Target, an anti-anti-sigma regulatory factor from Micromonospora: MSRMTCEVREGSPVTVVRLHGGLDLSSMRSVHRALDRCLVAQPDALVVDLGDVTVRDRLALSVFAAAARRAAGWPAVPFVLCAPPPEAASWLAESTAGRAVPVRRDVAEAARTAGAPPRPAYGPGWSP

Starting design, a 63-residue minibinder: MTKKDLFEDVFHDVVMAIEDDDTREEIEKKVRKTIKRLFKRNGWDPNDKELVEEFFEELMKNL

Predicted complex (target, then binder):
């Protein structure tokens, strides 16, 4: 059995998933299912707390790229990672998919900013 | 899409497709199917035998 637990707090303004334990091939399935269930519920935002995660297999981090892609589908769910351990932070910086995922220091910051407006549109001087 | 990005996507989908009671033969079939499907989805040639085999061998090292 995987030594990963996925603690879900559904709520407003965000749903928070806190992951505890080792992330590897066996545990990435549990993470995938937990994130999928949260995304199907279409929360106002989904925050994943990685602060207690030990990365055992870097390839398992692909589960977060896959979740980000699903969250970006219509209707989109803002998807944010927080408190990544060094291996996850390195992966986020190096991966094309990972660089697109917002990262925050902790859950409180992520929750406060999860509904942040999208990238600025054209400036106010643009017609109409 | 980079080769590395595609490999990670294939790896994720393979892990999701494999069941606890799959035989080695069933795993190998799922791996090849997943490689070809994602190649096609991402504009890579699913009939490029050398590249498909390269992905297959690297995936099996990690499973």
């Amino acid at each position: 059995m995987s030594r990963m637990t996925c603690e879900v707090r559904e709520g407003s303004p965000v749903t928070v998933v806190r992951l505890h334990g080792g992330l590897d091939l066996s545990s990435m399935r549990s993470v995938h299912r937990a994130l999928d269930r949260c995304l199907v519920a279409q929360p106002d935002a989904l925050v994943v707390d990685l602060g207690d995660v030990t990365v055992r297999d870097r390839l398992a981090l692909s589960v977060f790229a896959a979740a980000a892609r699903r969250a970006a589908g219509w209707p989109a769910v803002p998807f944010v990672l927080c408190a990544p351990p060094p291996e996850a932070a390195s992966w986020l910086a190096e991966s094309t998919a990972g660089r697109a995922v917002p990262v925050r220091r902790d859950v409180a910051e992520a929750a406060r900013t999860a509904g942040a407006p999208p990238r600025p549109a054209y400036g106010p001087g643009w017609s109409p | 899409m980079t080769k590395k990005d595609l490999f990670e996507d294939v790896f994720h989908d393979v892990v999701m497709a494999i069941e606890d009671d799959d035989t080695r033969e069933e795993i190998e079939k799922k791996v090849r199917k997943t490689i070809k499907r994602l190649f096609k989805r991402n504009g890579w040639d699913p009939n490029d035998k050398e590249l498909v085999e390269e992905f297959f061998e690297e995936l099996m090292k990690n499973l």

The site on the target is mostly helical. It combines nonpolar residues (L25, M28, L59, V63, A65, A66, A97) with polar ones (H32, S62, S95, T96) and arginines (R29, R69, R70, R99). The binder meets it mainly through helix 1.

All structures and outcomes here are computed predictions, and no binding was measured. Each round applies one or more swaps to the baseline, the best binder design so far.

## Round 1

Problem: What does I18D, in a binder loop, do to the starting design?

Solution: The variant ranks lower. Binder I18 makes a backbone hydrogen bond to target R29, but with aspartate the binder cannot be placed reliably. An acid near an arginine looks attractive, and a backbone bond needs no particular side chain, so the contacts leave this result unexplained.

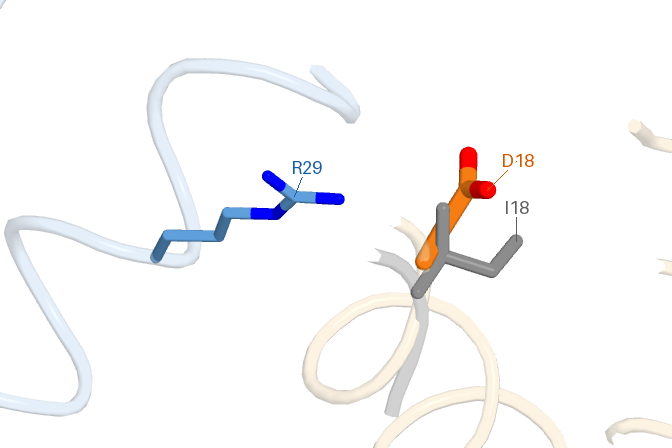
I18D beside target R29, with the old side chain gray, the new one orange and target residues blue. The close-ups each come from a single predicted structure, whose polar contacts are dashed; the discussion ignores those that don't recur across predictions.

## Round 2

Problem: How does V15I+M16G+L63K, changing helix 1 and the binder's C-terminus, fare?

Solution: It underperforms in silico. Binder V15 and M16 both rest against target M28, and M16 also reaches R29 and H32, while binder L63 has no lasting contact. The variant's binding mode is uncertain. Glycine removes a packing side chain and tends to weaken helices, but no swap is isolated here.

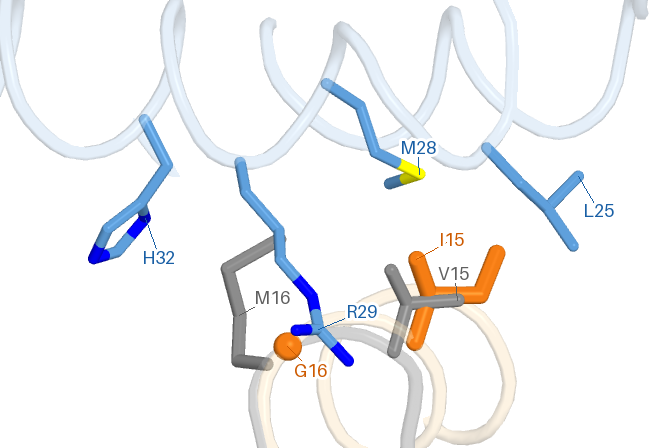
V15I+M16G, laid onto the earlier design's pose, with target L25, M28, R29 and H32.

## Round 3

Problem: Does F11L, in helix 1, help or hurt?

Solution: It is predicted to diminish binding. Binder F11 lies against target L25 and L59, and the leucine variant yields no dependable complex. Leucine is also hydrophobic, so this patch may need the size or flat shape of the ring.

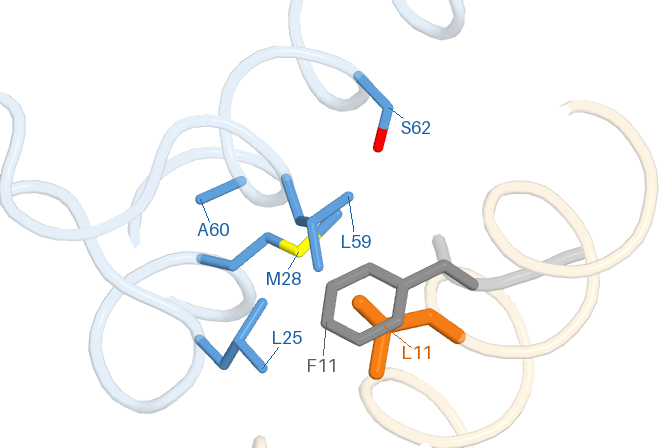
F11L with target L25, M28 and L59.

## Round 4

Problem: What follows from K4E, a charge reversal early in helix 1?

Solution: The swap is computed to be unfavorable. Binder K4 only grazes target E94, and with glutamate the binder's position becomes uncertain. Repulsion between the acids is a plausible cause. The starting design remains the baseline.

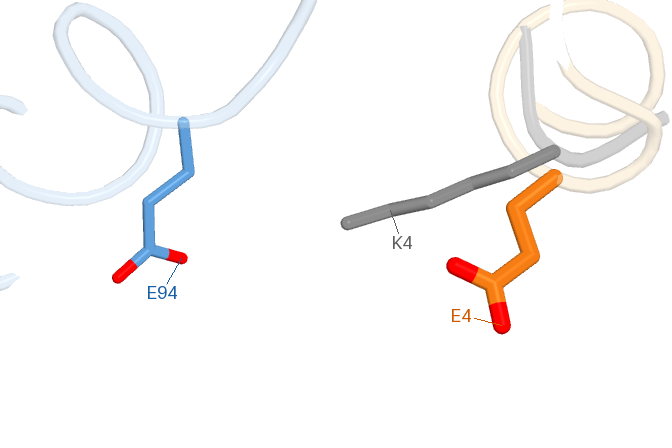
K4E beside target E94.

## Round 5

Problem: How does N42D, in helix 2, compare with the baseline?

Solution: It ranks higher and is carried forward. Neither asparagine nor aspartate holds a steady contact with the target, and binder R41 now sits near target R69, a like charge. The contacts do not explain the gain, though extra negative charge may suit an arginine-rich site.

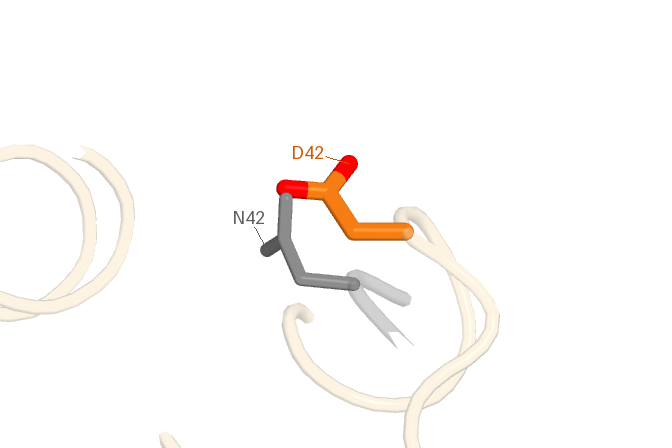
N42D, with no target residue close enough to be drawn.

## Round 6

Problem: What is the effect of E8V+D9E+I18L, in helix 1 and the following loop?

Solution: This design is predicted to bind worse. In the baseline, binder E8 hydrogen-bonds to the side chain and backbone of target T96; valine gives that up and leans on target S62. Binder E9 keeps the salt bridge to target R69 and adds packing there, while binder L18 keeps the backbone bond to target R29. The lost T96 bonds are the likeliest cause, although E8V is not tested alone.

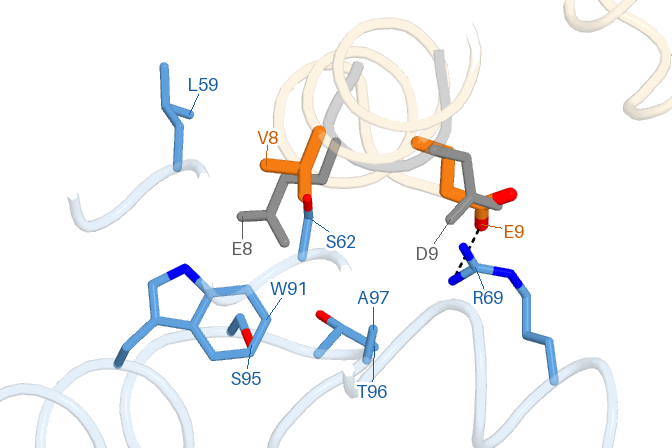
E8V+D9E with target S62, R69 and T96.

## Round 7

Problem: Where does D5A, in helix 1, rank?

Solution: It ranks lower than the baseline. Binder D5 nestles against target T96, hydrogen-bonds to it and forms a salt bridge with target R99. Alanine keeps none of these contacts, which suggests that the carboxylate matters.

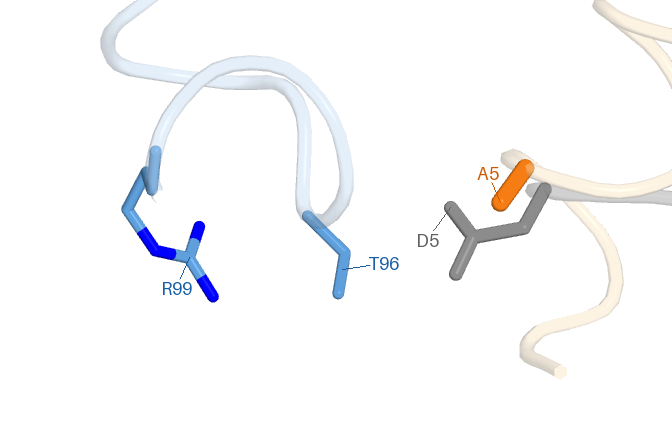
D5A with target T96 and R99.

## Round 8

Problem: What happens when D5Y+E8L+D13N removes acids from helix 1?

Solution: The combination is computed to be strongly unfavorable. Binder D5 and E8 supply the baseline's hydrogen bonds to target T96, and D5 pairs with target R99, whereas binder D13 merely brushes target R69. The variant has no trustworthy placement. Losing these polar contacts and their charge may be responsible, but the swaps cannot be separated.

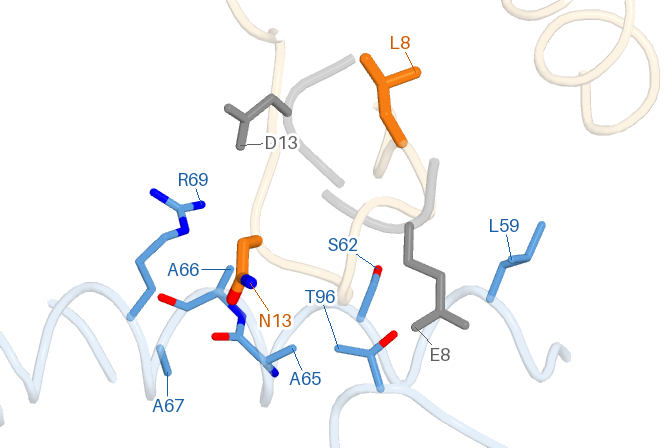
E8L+D13N, laid onto the earlier design's pose, with target S62, A66, R69 and T96.

## Round 9

Problem: How does F7Q+E8Q+R41K, spanning helices 1 and 2, perform?

Solution: It underperforms by a wide margin in silico. In the baseline, binder F7 covers target L59, binder E8 bonds to target T96, and binder R41 lies near target R69. The new contacts cannot be assigned with confidence. Glutamine may replace the hydrophobic ring poorly, or the acid, or both, but no single swap can be blamed.

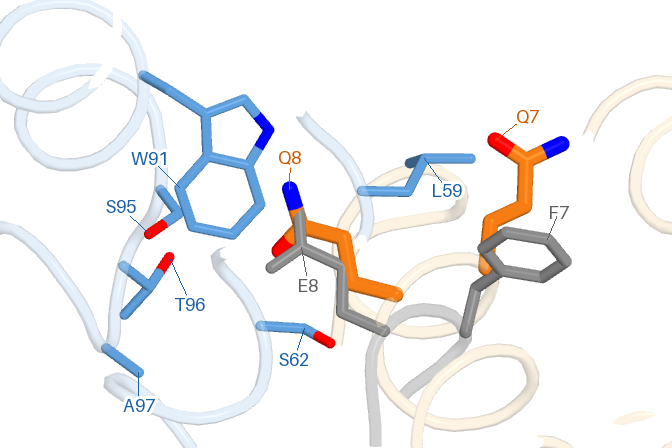
F7Q+E8Q with target L59, S62 and T96.

## Round 10

Problem: What does F11L+M16F+N62R, in helices 1 and 3, do?

Solution: It is predicted to diminish binding greatly. The baseline sets binder F11 against target L25, M28 and L59, binder M16 against target M28, R29 and H32, and binder N62 against target L59. No reliable arrangement emerges for the variant. F11L ranks lower alone in round 3, so it probably contributes; the share of the other swaps is unknown.

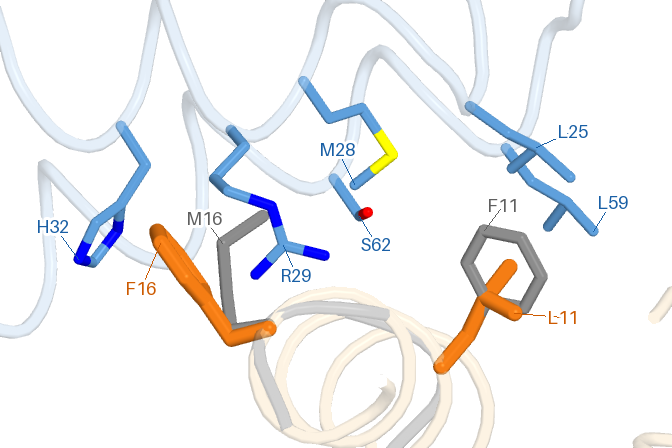
F11L+M16F, laid onto the earlier design's pose, with target L25, M28, R29, H32 and L59.

## Round 11

Problem: How does M16L, in helix 1, affect the design?

Solution: The design ranks far lower. Binder M16 fits against target M28, R29 and H32 and makes a backbone hydrogen bond to R29, while leucine leaves the docking uncertain. The long, flexible methionine may follow this surface in a way that a branched side chain cannot.

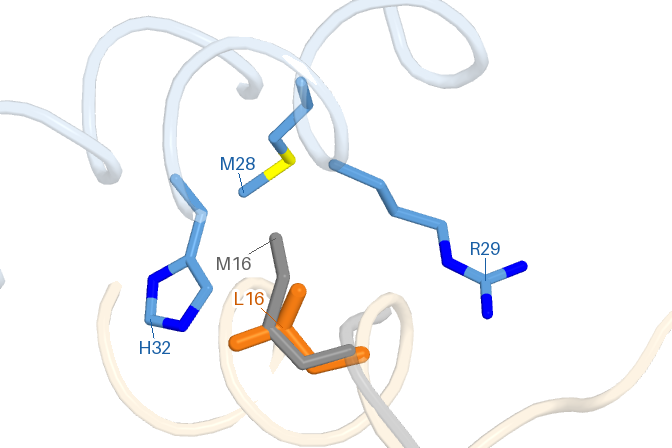
M16L with target M28, R29 and H32.

## Round 12

Problem: Is V15Y, in helix 1, a gain or a loss?

Solution: The variant is predicted to bind far worse. Binder V15 tucks against target M28 and bonds through the backbone to target R29. With tyrosine, no convincing complex forms in the prediction, perhaps because the ring is too bulky for the space.

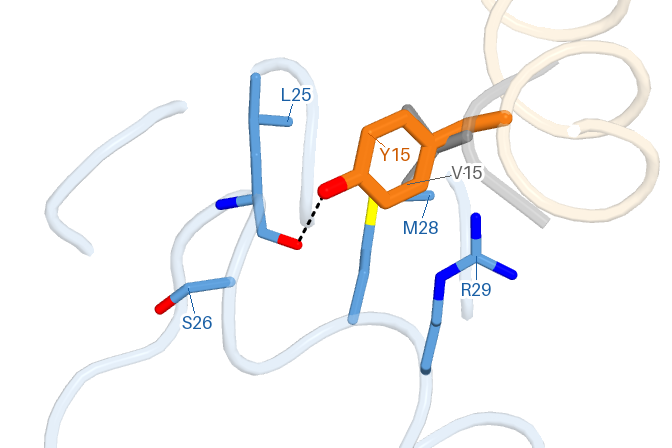
V15Y with target L25, S26, M28 and R29.

## Round 13

Problem: What comes of K4Q+K33A+L59V, with a swap in each binder helix?

Solution: It outperforms the baseline in silico, and all three swaps join N42D. Binder K4 hydrogen-bonds to the backbone of target E94 in the outgoing baseline, whereas Q4 just skims target T96. Binder positions 33 and 59 have no persistent target contact before or after. The contacts offer no clear reason for the gain, and the credit belongs to the set.

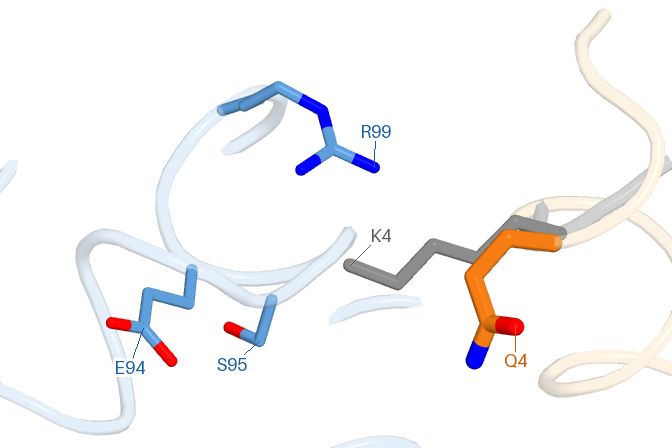
K4Q with target E94, S95 and R99.

## Round 14

Problem: How does the baseline respond to D5Q, in helix 1?

Solution: The swap is computed to be highly unfavorable. Binder D5 engages target T96 and R99, but glutamine makes only glancing contact with target A97. Binder E8 also loses its bond to the target T96 backbone, and binder D9 its packing against target R69. Together with D5A, this suggests that position 5 needs a short acid and that polarity alone is insufficient.

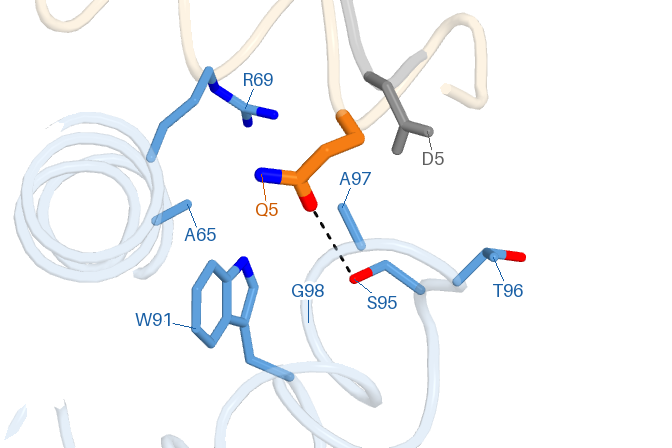
D5Q with target R69, T96 and A97.

## Round 15

Problem: What is the result of D9Y, in helix 1?

Solution: It is predicted to boost binding greatly and enters the baseline. Binder D9 touches target R69 and forms a salt bridge with it. Tyrosine gives up the bridge but spreads across target A65, A66, R69 and T96. Meanwhile, binder D42 gains a salt bridge to R69, and binder E8 settles against T96. The ring probably buries more nonpolar surface while another acid takes over the charge pairing.

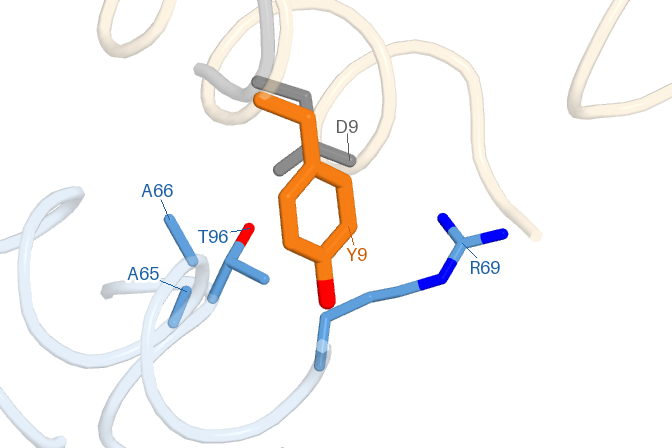
D9Y with target A65, A66, R69 and T96.

## Round 16

Problem: How does R41M, in helix 2, fare?

Solution: It ranks about the same and is not adopted. Binder R41 sits near the like charge of target R69, which methionine scarcely reaches. Removing the charge brings no clear benefit, so the repulsion may cost little.

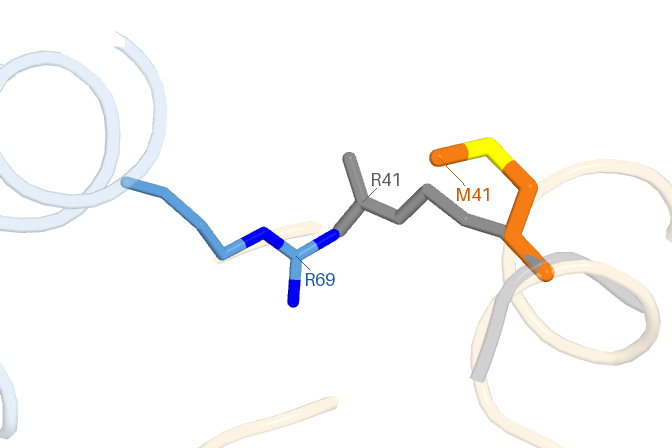
R41M beside target R69.

## The resulting design

The best design overall comes from round 15 and carries K4Q+D9Y+K33A+N42D+L59V. It ranks far higher than the start, and its interface is predicted with confidence.

Its sequence: MTKQDLFEYVFHDVVMAIEDDDTREEIEKKVRATIKRLFKRDGWDPNDKELVEEFFEEVMKNL

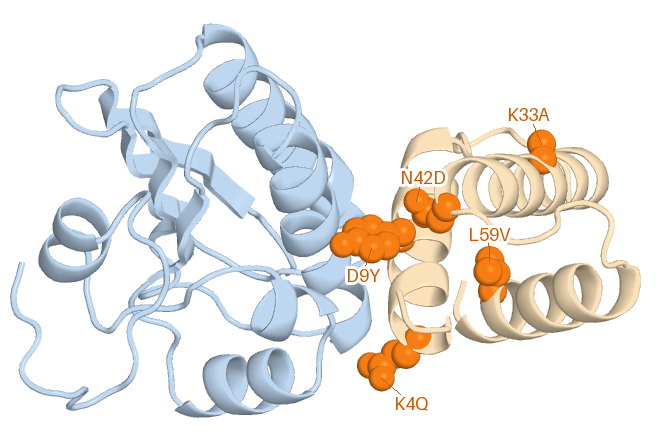
The whole final complex, with the target pale blue, the binder pale orange and side chains that differ from the start as orange spheres.

## What this target wants

The predictions favor an interface carried by binder helix 1. Near its start, they favor acids: binder D5 for target T96 and R99, and probably binder E8 for T96, though E8 is changed only in combinations. At binder position 9 they favor tyrosine over target A65, A66, R69 and T96, in a design where binder D42 can pair with R69.

Hydrophobic shape also appears to matter. The predictions favor aromatic binder F11 against target L25 and L59, compact binder V15 against target M28, and flexible binder M16 against target M28, R29 and H32. Binder I18 adds a backbone bond to R29. Binder F7 and N62 cover target L59, and binder H12 meets target M28, S62, V63 and A66, but no round isolates these three positions.

The swaps to avoid, by these predictions, are those that remove the acid at binder position 5, put an acid at 4 or 18, place a large ring at 15, or substitute leucine at 11 or 16.